Q: The target is bacterial acyl carrier protein, with this sequence: MTNRDKYDQVFMDCFAVPRDALNEAFVYQCVPAWDSVGHMGMIAALEDTFGIMMETDDIIEFGSYTIGVDKLKKYGVEL

The starting minibinder is: MDARVREAIRRFQARLQQLEREYERARRAADGDREDLERLEHRVLRFVEFFYRIVPERGGLSEEVREALLDILRQAAELLEEVRAALRRAQ

Modelled complex:
């Protein structure tokens, strides 16, 4: 699987959405599952998937599917 | 409790433990630890603020998850008070 495939799978698993929902409009709270608890779970899944530990500020600022792509570059993960 | 949420809680506990170890080192350091304590105070404050924003009193959380998050918040707030007390003594 590509890094993008792994990234997408985390979102699909955590939020029960199909891949075609994953775009620039997919933002925090756009579905009920992406609330504060869902957010914590998604971040932990990404950290486990890519072997990283995100800084608290980056976790807070991770507001959308596309913002997350940019955030992961900081940790050496190219999607 | 969802396995993903349980792991998330464990990772935040590990972050808190790292901050606690940094405090112990800074507290024991001879002269010149004031800047380290200031940086640590900022990081602990951001950690506390994060939990305060994501731990609502109602909705969304199982009791088990809520209790775990509140325990982390309590410990982080206690650490923040210790760091601030140490900064006052370093003046």
């Amino acid at each position: 699987m590509t890094n993008r495939d792994k990234y997408d799978q985390v979102f699909m698993d955590c939020f029960a959405v199909p891949r075609d929902a994953l775009n620039e409009a997919f933002v925090y709270q756009c579905v009920p599952a992406w609330d504060s608890v869902g957010h914590m779970g998604m971040i932990a899944a990404l950290e486990d998937t890519f072997g990283i530990m995100m800084e608290t500020d980056d976790i807070i600022e991770f507001g959308s599917y596309t913002i997350g792509v940019d955030k992961l570059k900081k940790y050496g993960v190219e999607l | 409790m969802d396995a993903r949420v349980r792991e998330a809680i464990r990772r935040f506990q590990a972050r808190l433990q790292q901050l606690e170890r940094e405090y112990e080192r800074a507290r024991r350091a001879a002269d010149g630890d004031r800047e380290d304590l200031e940086r640590l105070e900022h990081r602990v404050l951001r950690f506390v603020e994060f939990f305060y924003r994501i731990v609502p009193e109602r909705g969304g959380l199982s009791e088990e998850v809520r209790e775990a998050l509140l325990d982390i918040l309590r410990q982080a707030a206690e650490l923040l008070e210790e760091v601030r007390a140490a900064l006052r003594r370093a003046q």

A: All structures and outcomes here come from computation, and none reflects a measured affinity.

Q: What does R53I/I54Y do to the binder?

A: Predicted affinity falls. In the starting binder, I54 on helix 2 rests against target S36 and M40, while R53 only grazes target I60. The variant has no reliable modelled placement. Tyrosine may be too bulky at position 54, though either replacement could be responsible. The starting sequence remains the working design.

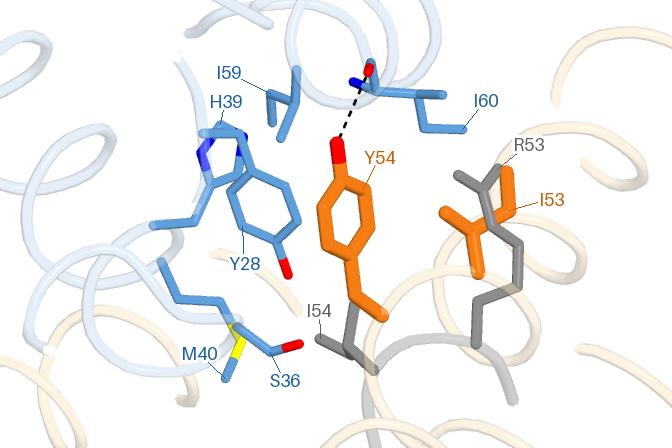
Binder R53I/I54Y near target S36, M40 and I60, with old side chains gray, new ones orange and target residues blue. Dashes in these pictures mark polar contacts in a single prediction; only those that persist from model to model count as bonds in the text.

Q: How about R58H/E67D?

A: This variant comes out ahead in the prediction and becomes the working design. In the binder's loop, R58 has no lasting contact, whereas H58 lies against target D35 and V37. Binder position 67, on helix 3, has no steady partner before or after. The compact ring plausibly supplies the gain, but its effect is not isolated.

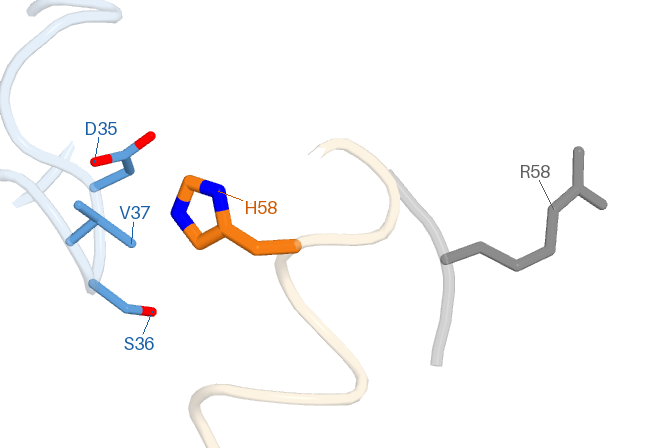
Binder R58H beside target D35, S36 and V37.

Q: What happens with R43D/R46H?

A: The predicted effect is strongly negative, so neither is kept. Both arginines sit on binder helix 2 and form salt bridges, R43 with target E55 and R46 with target D57; R46 also touches target I60. No dependable complex emerges for the variant. Aspartate probably repels this acidic patch, and histidine is shorter than arginine and mostly neutral.

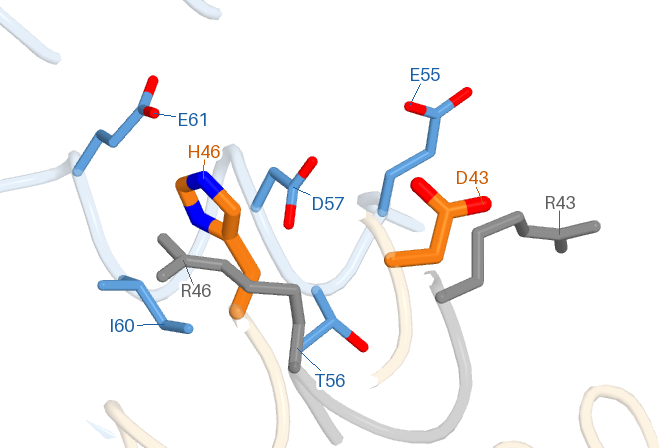
Binder R43D/R46H with target E55, D57, I60 and E61.

Q: And R11Q/F50Y?

A: The pair is expected to hurt greatly and is dropped. Binder R11, on helix 1, bridges to target E47 and D48 and leans on A44. Binder F50 meets the target's hydrophobic M40, I59 and I60. The variant's placement is uncertain, but losing the charge, pushing a hydroxyl into a nonpolar patch, or both could explain the result.

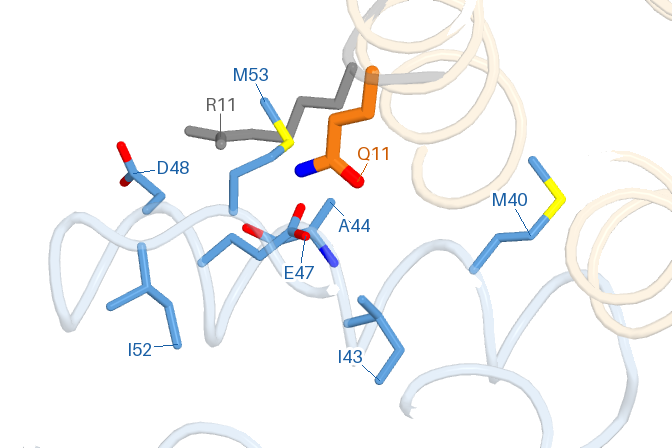
Binder R11Q near target A44, E47 and D48.

Q: Where does I9M/R46L stand?

A: It comes out far behind in the prediction, leaving the working design unchanged. Binder I9, on helix 1, only skims target M40, while R46 pairs with target D57. Leucine cannot form that salt bridge. With no trustworthy arrangement of the new complex, the methionine's part remains unclear.

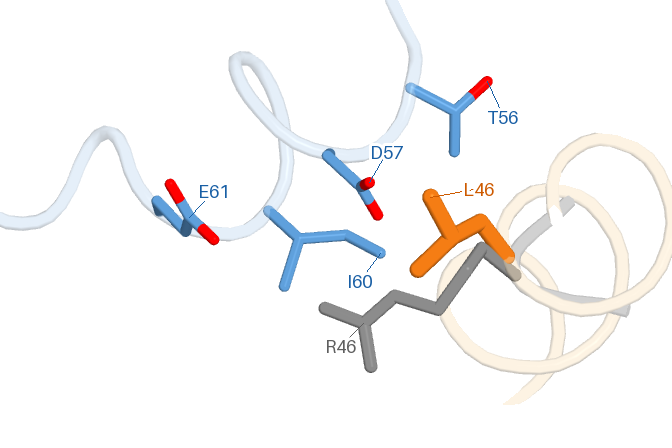
Binder R46L alongside target T56, D57, I60 and E61.

Q: What about R4Q/R46M?

A: Predicted affinity falls sharply, and the pair is set aside. Binder R4, on helix 1, normally lies against target C14 and G41, but the variant has no clear position on the target. Methionine retains much of R46's length without its charge. Removing two positive charges likely weakens attraction to this acidic protein.

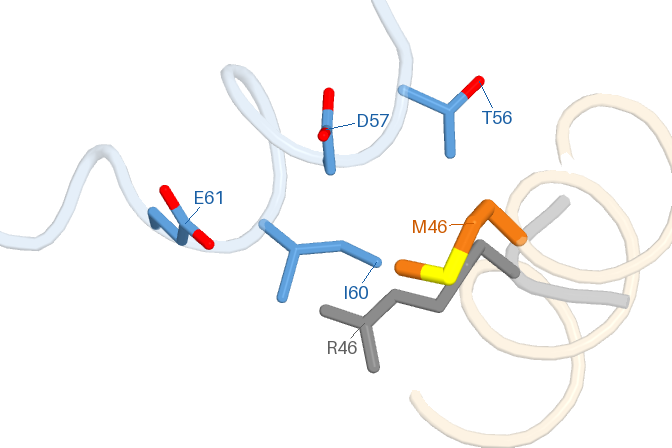
Binder R46M with target T56, D57, I60 and E61.

Q: How does V5G/H58K fare?

A: It is computed to be highly unfavorable and is not carried forward. Beforehand, binder V5 brushes target V37 and binder H58 contacts target D35 and V37; afterward, the binding mode is unresolved. Glycine may destabilize helix 1, and lysine, like the original arginine, may fail to settle at position 58.

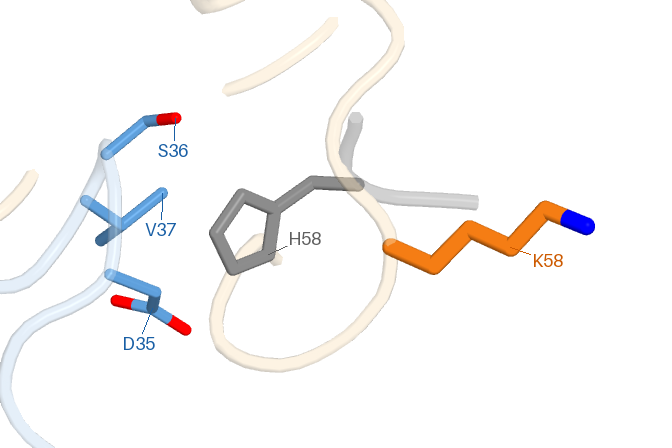
Binder H58K next to target D35, S36 and V37.

Q: What follows from R43F/L69F?

A: The predicted effect is very negative, so the working design stands. Phenylalanine cannot reproduce binder R43's salt bridge to target E55. On helix 3, binder L69 touches target M40, where a larger ring might cause crowding. Both explanations are inferences, since the variant cannot be placed with confidence.

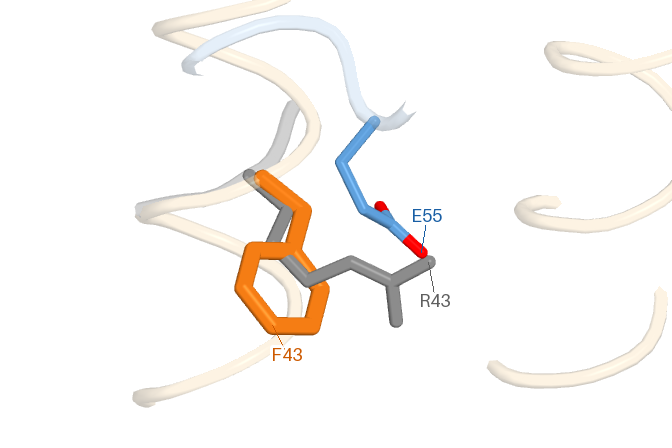
Binder R43F and target E55.

Q: And if the replacements are R46L/L61I?

A: That variant comes out behind in the prediction and is discarded. Binder L46 still touches target D57, but the salt bridge and the contact with target I60 disappear. In the binder's loop, I61 sits more firmly on target V37 than leucine does, as does binder V5 now. The added packing apparently fails to make up for the arginine.

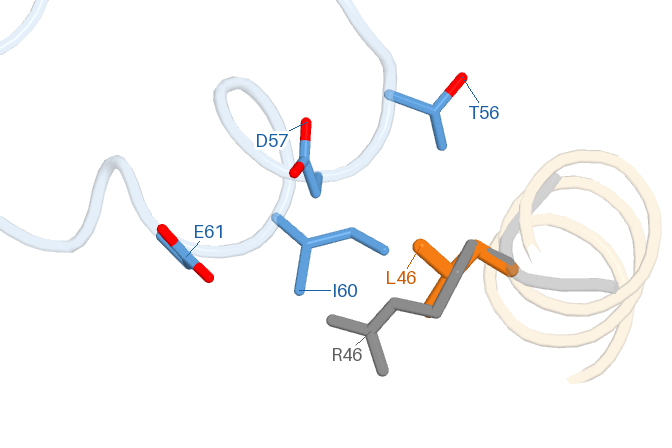
Binder R46L near target T56, D57, I60 and E61.

Q: What is the result of A14I/I54V?

A: Predicted affinity rises, and both join the working design. On binder helix 1, I14 reaches target M53, where alanine has no steady contact. Binder V54 keeps isoleucine's contacts with target S36 and M40. Binder R11 and R15 also gain contacts with target M53 and I59, respectively, while H58 loses target D35. Better coverage of M53 is a plausible reason, though the two replacements cannot be separated.

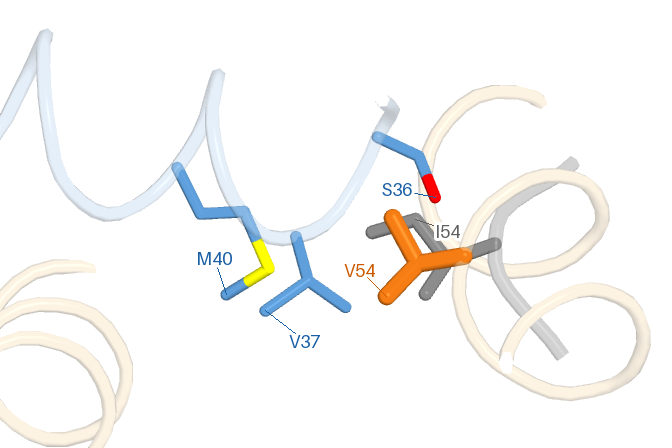
Binder I54V beside target S36, V37 and M40.

Q: How does F12W/Q75R compare?

A: It is expected to help and becomes the working design. On helix 1, binder W12 preserves phenylalanine's contacts with target M40 and I59 and extends to T56. Binder position 75, on helix 3, has no stable partner either way. The broader ring may fill the surface better, although the added positive charge could also contribute from a distance.

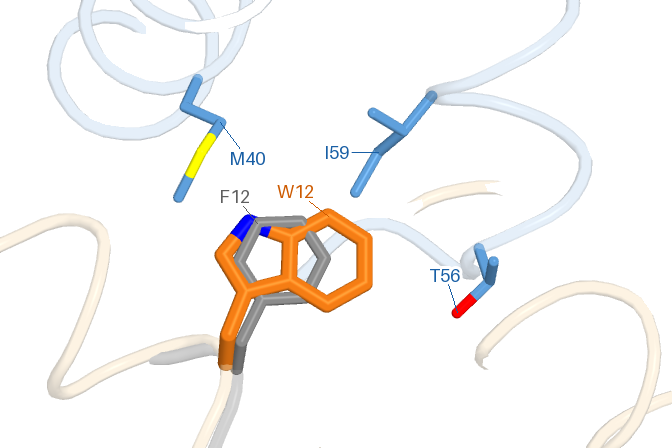
Binder F12W with target M40, T56 and I59.

Q: What does R46Y/H58F give?

A: Predicted affinity falls steeply, and neither is retained. Binder R46 still engages target D57 and I60 in the working design, while H58 now only grazes target V37. The variant lacks a credible bound arrangement. Tyrosine offers bulk but no positive charge, consistent with the other losses involving position 46, though F58 may share the blame.

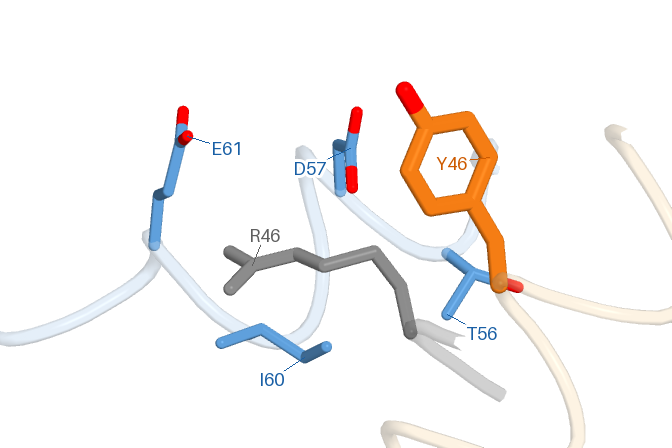
Binder R46Y alongside target T56, D57, I60 and E61.

Q: And R4M/R11E?

A: This pair is computed to be strongly unfavorable and is left out. Binder R4 touches target G41, and binder R11 lies across target A44 and M53 while bridging to E47 and D48. The new contacts are uncertain, but glutamate at position 11 would probably turn that attraction into repulsion.

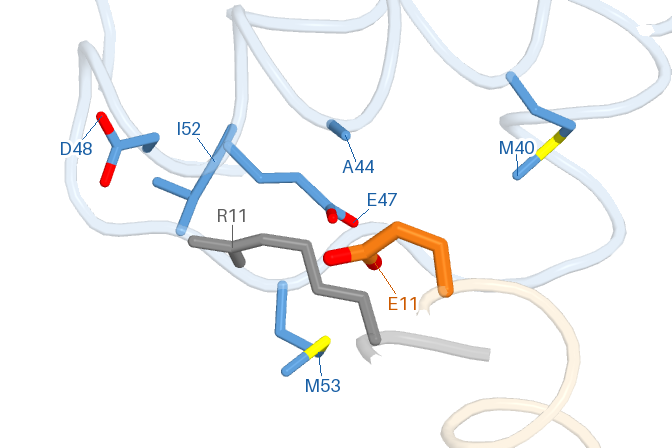
Binder R11E near target A44, E47, D48 and M53.

Q: What comes of A8L/E57V?

A: It is expected to hurt badly, so nothing changes in the working design. Binder A8, on helix 1, sits against target M40, and binder E57, on helix 2, hydrogen bonds to target S36. No convincing complex is predicted afterward. Leucine may overfill the space alanine occupies, and valine's side chain cannot hydrogen bond.

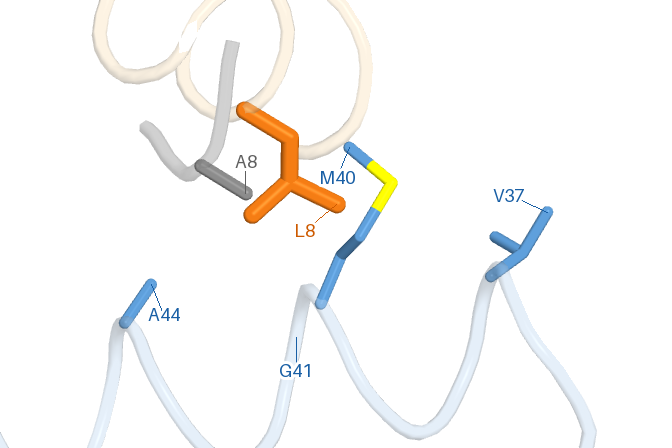
Binder A8L with target V37, M40, G41 and A44.

Q: How about F47M/H58M?

A: It comes out far ahead in the prediction, and both replacements are carried forward. Like the residues they replace, binder M47 on helix 2 only skims target T56, and binder M58 only skims target V37. Elsewhere, binder F51 now reaches target M40 and binder E57 meets target D35. Flexible methionines might let their neighbors settle closer, but their own contacts do not explain so large a gain.

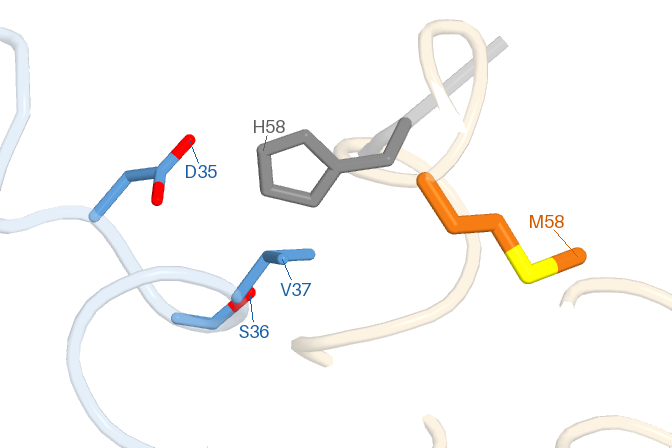
Binder H58M beside target D35, S36 and V37.

Q: What happens with R11K/F50W?

A: Predicted affinity stays about level, and the working design is kept. Binder K11 preserves the packing against target A44, E47 and M53, but shifts the salt bridge from E47 to D48 and loses arginine's hydrogen bond to the target's I52 backbone. Binder W50 adds target S36 to the existing contacts with H39, M40 and I60. Meanwhile, binder W12 and F51 lose target M40, and binder E7 comes up against the like-charged target D48. Gains and losses seem to cancel.

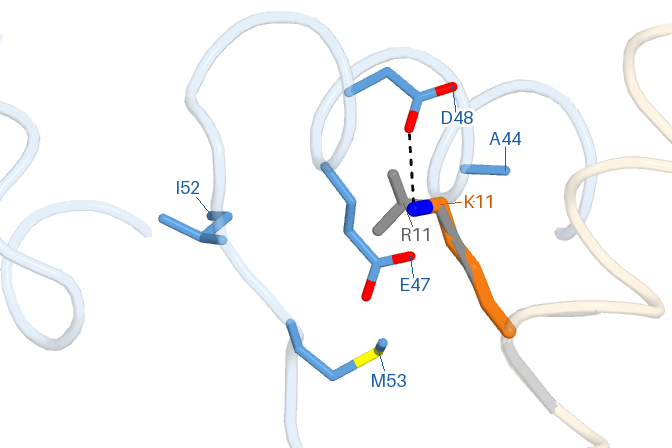
Binder R11K near target A44, E47, D48, I52 and M53.

Q: Which design is best overall?

A: The one carrying F12W/A14I/F47M/I54V/R58M/E67D/Q75R relative to the start. It comes out far ahead of the starting binder in the prediction, with a confidently modelled interface.

Its sequence is: MDARVREAIRRWQIRLQQLEREYERARRAADGDREDLERLEHRVLRMVEFFYRVVPEMGGLSEEVRDALLDILRRAAELLEEVRAALRRAQ

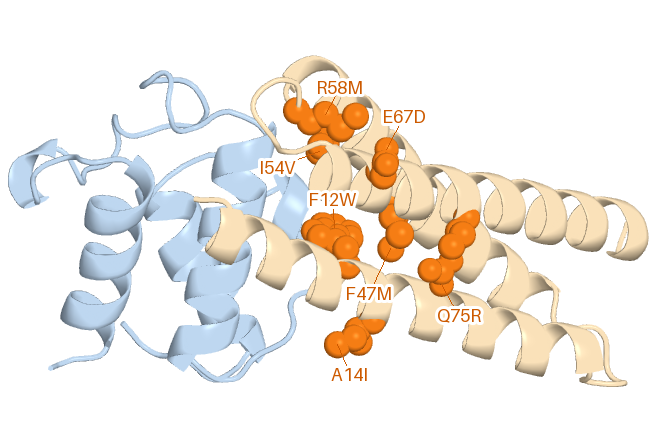
The final complex, with the target pale blue, the binder pale orange and side chains that differ from the start as orange spheres.

Q: What does this target want from a binder?

A: The predictions favor a hydrophobic center bordered by positive charge. Target M40 is surrounded by binder A8, W12, F50, F51, V54 and L69, suggesting aromatic rings at 12, 50 and 51, a small residue at 8, and modest aliphatic side chains at 54 and 69. Binder I14 and L61 extend the nonpolar coverage to target M53 and V37, and R4 covers target C14 and G41.

At the border, binder R11 and R15 pair with target E47, and binder R46 with target D57 and E61. Lysine appears tolerable at 11, at least alongside W50, whereas every variant lacking R46 is computed to be unfavorable. Binder H42 and E57 add hydrogen bonds to target D57 and S36, respectively. Methionines at 47 and 58 are favored together despite little direct contact.

The predictions argue against removing or reversing the positive charges facing the acidic patches, and more tentatively against extra bulk at 8, 54 or 69. Because every variant combines two replacements, these preferences describe a pattern and do not establish any single residue's effect.